Biochemist: The target is a SET domain-containing protein-lysine N-methyltransferase from Mesorhizobium: MVDKIFDRSNVVYVKNVPGKGRGLFANISFKLGDLIERAPTWEFDIEDGRFIDNTGLLEYYFARLDKGVTSNPPAWYIVFGLISIVNHSFNPNAKIIWTDEDSGAWASIVAIRDINVEEEITHRYTDISGYPSNINFIE

The starting nanobody, numbered sequentially along its chain, is: QVQLQESGGGLVQPGGSLRLSCAASGTDSLSNYVGWYRQAPGKERELVASIDKDGDTYYAESVEGRFTISRDNVKNTLYLQMNSLKPEDTAMYYCRDILQNSWGQGTQVTVSS

Structural biologist: All the structures and binding outcomes here come from computation, and none is measured.

Biochemist: The first step is D54S+Y58E+L99I. How does it fare?

Structural biologist: It ranks higher than the start and becomes the reference, the design that carries forward. In CDR2, Glu58 replaces a hydrogen bond to target Lys95 with a salt bridge and still touches target Ile112, while Ser54 gives up a faint contact with target Asp66. In CDR3, Ile99 settles against target Ile97 and Thr99, which leucine only grazes. Charge pairing and closer packing may both help, but no swap is isolated.

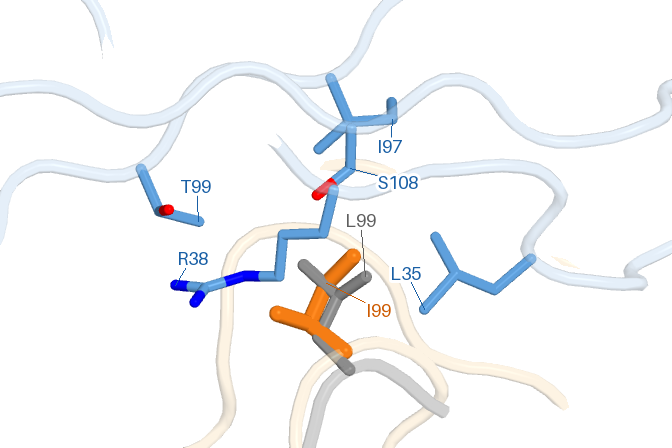
L99I beside target Ile97 and Thr99, with the old side chain gray, the new one orange and target residues blue. The close-ups each come from a single predicted structure, whose polar contacts are dashed; the discussion ignores those that don't recur across predictions.

Biochemist: What about N32D+Y33R+D52L?

Structural biologist: Predicted affinity decreases sharply, and no reliable binding mode emerges. In the reference, CDR1's Asn32 hydrogen-bonds to the backbone of target Trp98, its neighbor Tyr33 lies against target Lys95, Ile97 and Val110, and CDR2's Asp52 pairs with that lysine. Putting charges on a largely nonpolar patch while removing a salt bridge is a plausible cause.

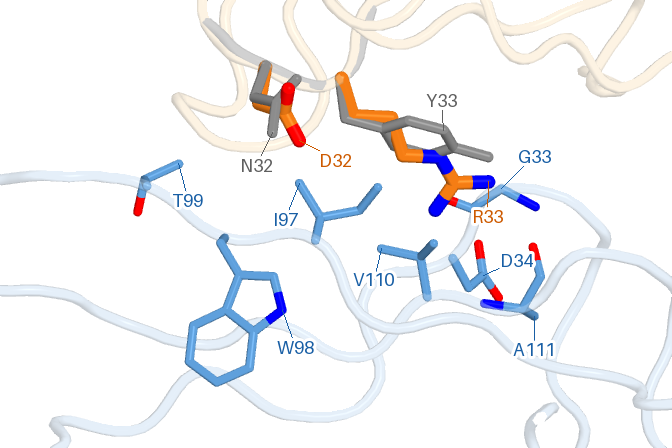
Y33R and N32D laid onto the reference pose, near target Ile97, Trp98 and Val110.

Biochemist: And N32F alone?

Structural biologist: It is predicted to be very harmful. Phenylalanine cannot make the amide's hydrogen bond and may be too bulky beside target Ile97 and Trp98, though the complex is too uncertain to show where the ring goes.

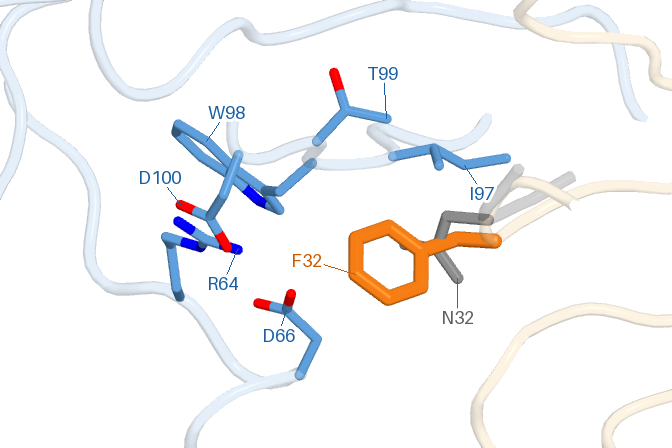
N32F with target Ile97, Trp98 and Thr99.

Biochemist: How does Y33F+D52S+Y59W compare?

Structural biologist: It ranks far lower, with no dependable placement. The binder loses the Tyr33 hydroxyl and the Asp52 charge facing target Lys95, while CDR2's Tyr59, which only brushes target Leu32, grows larger. Any of these could contribute.

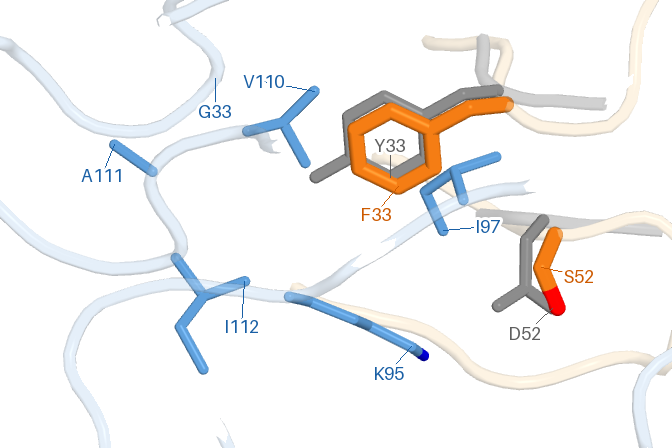
Y33F and D52S near target Lys95, Ile97 and Val110.

Biochemist: What happens with Y33T+D52F+I99E?

Structural biologist: The combination is predicted to be strongly deleterious, and its contacts cannot be assigned. It removes the aromatic ring over target Val110 and an acid beside target Lys95, and puts a carboxylate where isoleucine meets target Ile97. Both packing and charge pairing probably suffer.

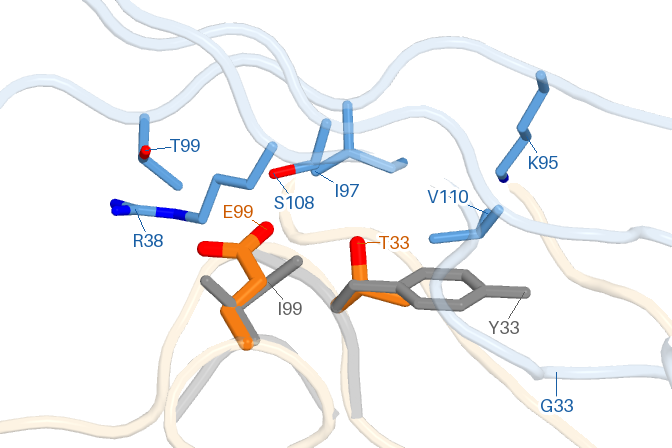
I99E and Y33T superimposed on the reference pose, with target Ile97, Thr99 and Val110.

Biochemist: And Y59W+I98V+I99V?

Structural biologist: This step ranks much lower and yields no convincing complex. Each CDR3 valine is one carbon smaller than isoleucine, so binder position 99 may no longer fill the space against target Ile97 and Thr99. The binder's Tyr59 and Ile98 make only marginal contacts, but their swaps could matter too.

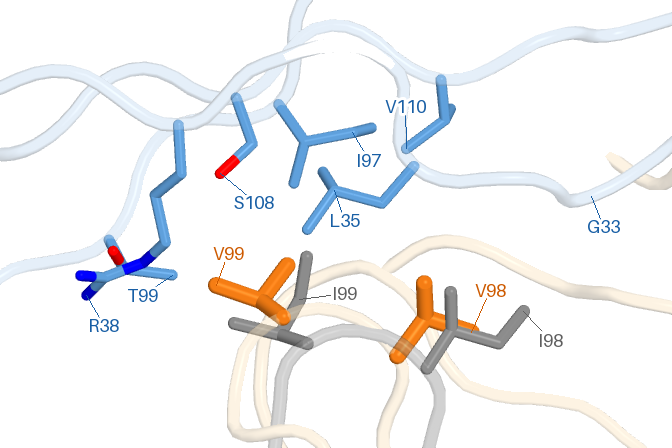
I99V and I98V near target Gly33, Ile97 and Thr99.

Biochemist: What does N32I+D52E+E58D do?

Structural biologist: It brings a large decrease in predicted affinity, leaving the pose unresolved. Both acids facing target Lys95 keep their charge but change length, which may misalign their salt bridges. Binder position 32 also trades its amide for a branched hydrocarbon, so I cannot blame the acids alone.

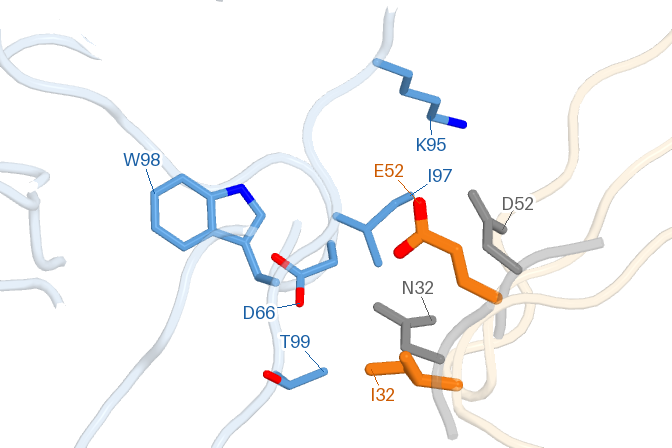
N32I and D52E with target Lys95, Ile97 and Trp98.

Biochemist: How about N32P?

Structural biologist: That is predicted to be beneficial, and it becomes the reference. Pro32 rests on target Thr99, giving up asparagine's contact with target Ile97 and its bond to the Trp98 backbone, so that bond is dispensable. Elsewhere, binder Glu58 now touches target Leu32, and binder Gln100 hydrogen-bonds to target Glu101. Proline's compact ring may fit where phenylalanine's does not, and may also steady CDR1.

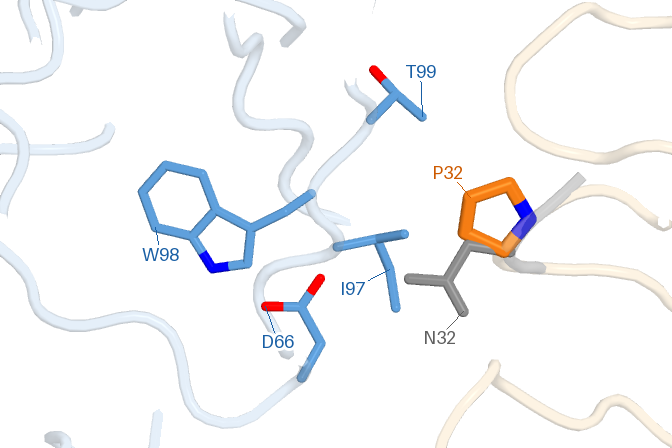
N32P beside target Ile97, Trp98 and Thr99.

Biochemist: What comes of K53R?

Structural biologist: It is predicted to be neutral, so Lys53 stays. This CDR2 lysine hardly reaches target Asp66. Arginine forms a salt bridge there but also approaches the positive target Arg64, so attraction and repulsion may cancel.

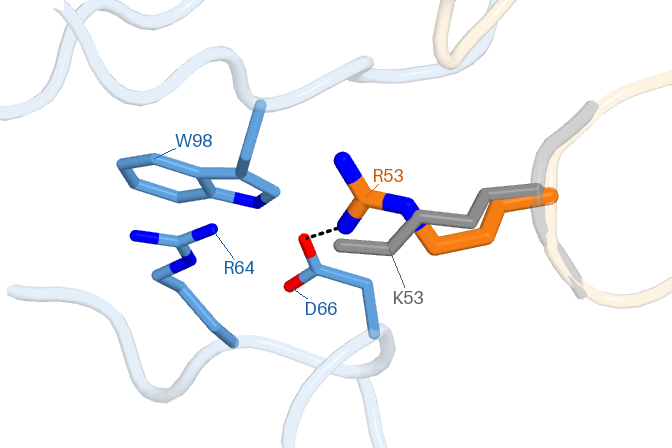
K53R with target Arg64, Asp66 and Trp98.

Biochemist: And Y33R by itself?

Structural biologist: Predicted affinity decreases steeply, and the nanobody has no clear placement. Arginine probably replaces the ring poorly against target Ile97 and Val110, and it would bring positive charge close to target Lys95.

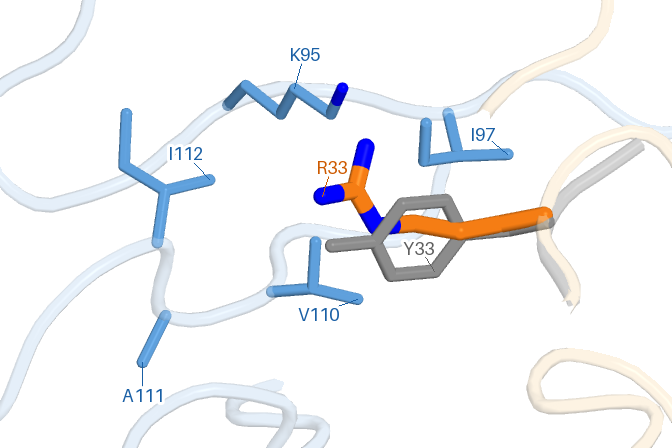
Y33R overlaid on the reference pose, near target Lys95, Ile97 and Val110.

Biochemist: Where does I98T rank?

Structural biologist: Higher, making it the new reference. In CDR3, isoleucine skims target Gly33, and threonine only skims Gly33 and Leu35, while binder Pro32 gains contact with target Ile97. A smaller, polar residue may suit this peripheral spot, but its own contacts do not explain the gain.

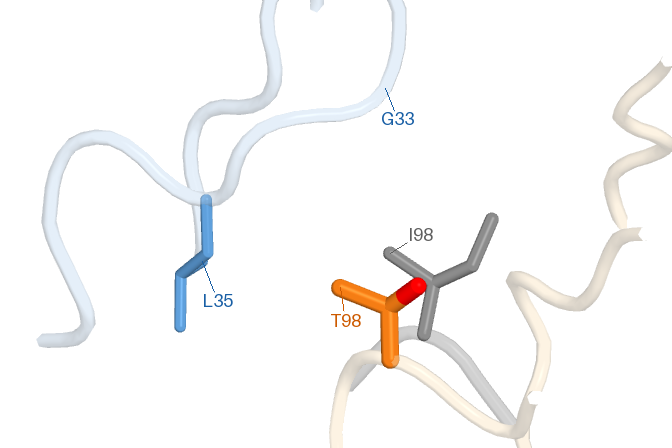
I98T beside target Gly33 and Leu35.

Biochemist: What about P32S+E58D+I99L?

Structural biologist: Together they are predicted to be very harmful. Ser32 recovers the hydrogen bond to target Trp98 but loses proline's packing. Asp58 still pairs with target Lys95 yet no longer reaches target Leu32, and Leu99 makes only glancing contacts where isoleucine sits against target Arg38 and Thr99. Binder Asp56 gains a salt bridge to Lys95 as Asp52 loses its packing there. The added polar contacts apparently cannot compensate for a looser fit.

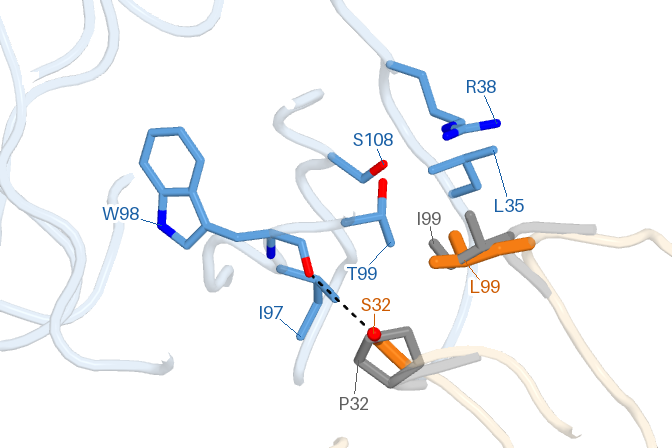
I99L and P32S with target Arg38, Ile97, Trp98 and Thr99.

Biochemist: How does Y33E fare?

Structural biologist: It ranks far lower, without a trustworthy pose. An acid might seem a good partner for target Lys95, but this position also covers target Ile97 and Val110, where burying a charge is likely to be costly.

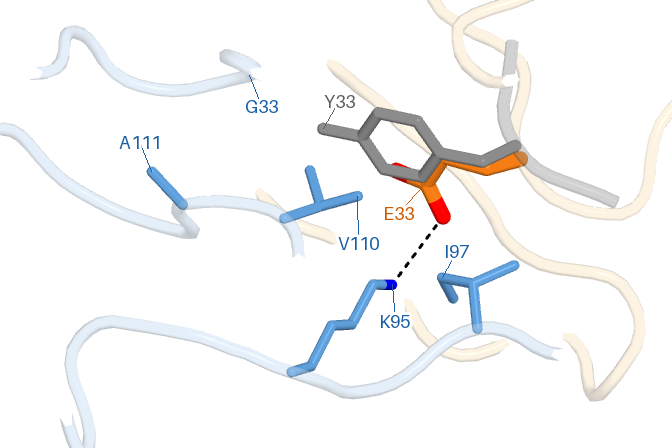
Y33E near target Lys95, Ile97 and Val110.

Biochemist: And P32E+D56E+E58F?

Structural biologist: This step is predicted to be highly deleterious, and its binding geometry is uncertain. Glu32 puts a flexible, charged chain where proline meets target Ile97 and Thr99, and Phe58 cannot form a salt bridge with target Lys95. CDR2's Asp56 has little contact to lose, though the three effects cannot be separated.

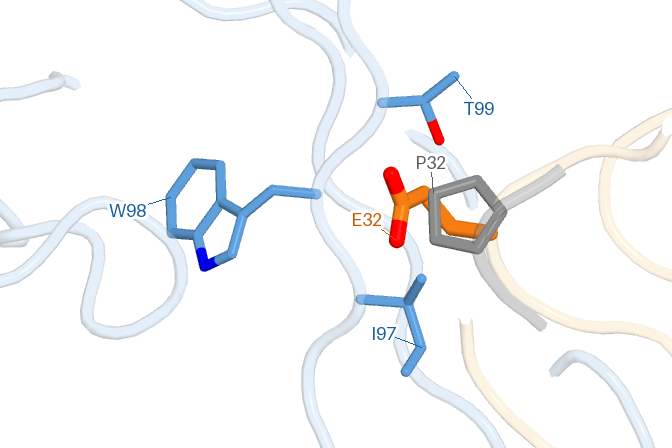
P32E beside target Ile97, Trp98 and Thr99.

Biochemist: What does Y33F do alone?

Structural biologist: Predicted affinity decreases greatly, though only a hydroxyl is removed. Phe33 still lies on target Ile97 and Val110, but touches target Gly33 instead of Lys95. Around that lysine, binder Glu58 loses its salt bridge and Asp52 its packing, while Asp56 gains a bridge. I infer that the hydroxyl helps position the ring and organize this charged cluster.

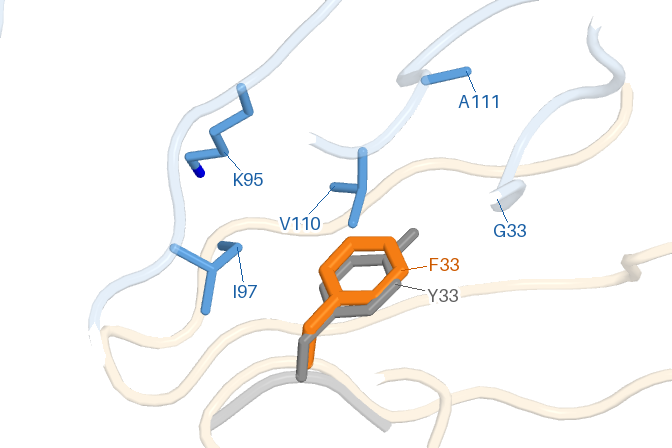
Y33F with target Gly33, Lys95, Ile97 and Val110.

Biochemist: And E58Y+I99L+Q100R?

Structural biologist: It ranks much lower, with no credible bound arrangement. Two swaps restore starting residues, removing an acid from target Lys95 and the isoleucine against target Arg38 and Thr99. That fits the first step, but the added charge at CDR3's position 100, which has no stable contact in the reference, may also matter.

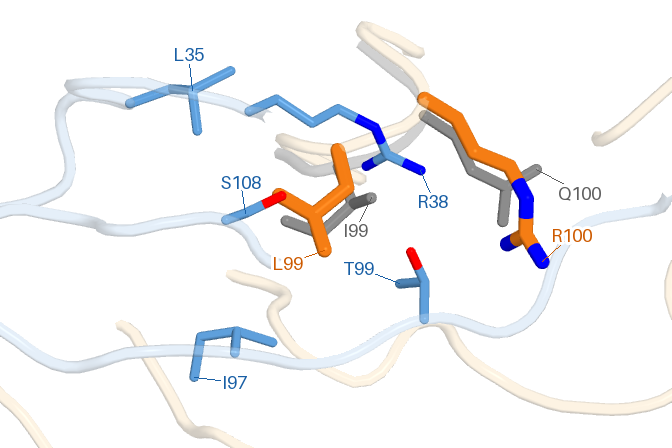
I99L and Q100R with target Arg38, Ile97 and Thr99.

Biochemist: Which design is best overall?

Structural biologist: The one carrying N32P+D54S+Y58E+I98T+L99I. It ranks far higher than the start, and its interface is predicted with moderate confidence: QVQLQESGGGLVQPGGSLRLSCAASGTDSLSPYVGWYRQAPGKERELVASIDKSGDTEYAESVEGRFTISRDNVKNTLYLQMNSLKPEDTAMYYCRDTIQNSWGQGTQVTVSS

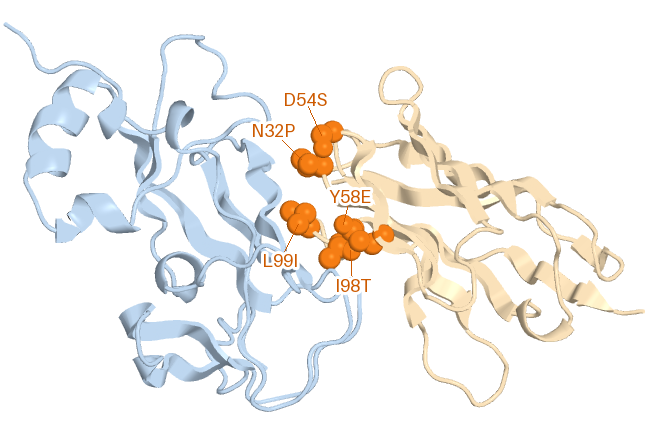
The final complex, with the target pale blue, the binder pale orange and side chains that differ from the start as orange spheres.

Biochemist: So what does this target want from a binder?

Structural biologist: The predictions favor close packing over the target's strand residues Ile97, Thr99 and Val110, with acids around its Lys95. On the binder, Tyr33 links these two features, and arginine, glutamate and even phenylalanine each rank far lower there. Single swaps also support compact proline at 32 and threonine at 98.

Asp52 and Glu58 supply the salt bridges to target Lys95, and beta-branched Ile99 fits against target Arg38 and Thr99, although these preferences rest on combined swaps. In the framework, Glu44 pairs with target Lys31 and Leu47 touches target Leu32, but neither is varied.

The predictions argue against a bulky aromatic at 32, any charge at 33 and, more tentatively, removing or resizing the acids at 52 and 58. An extra salt bridge or hydrogen bond need not raise predicted affinity when it comes with a nearby like charge or a loss of packing.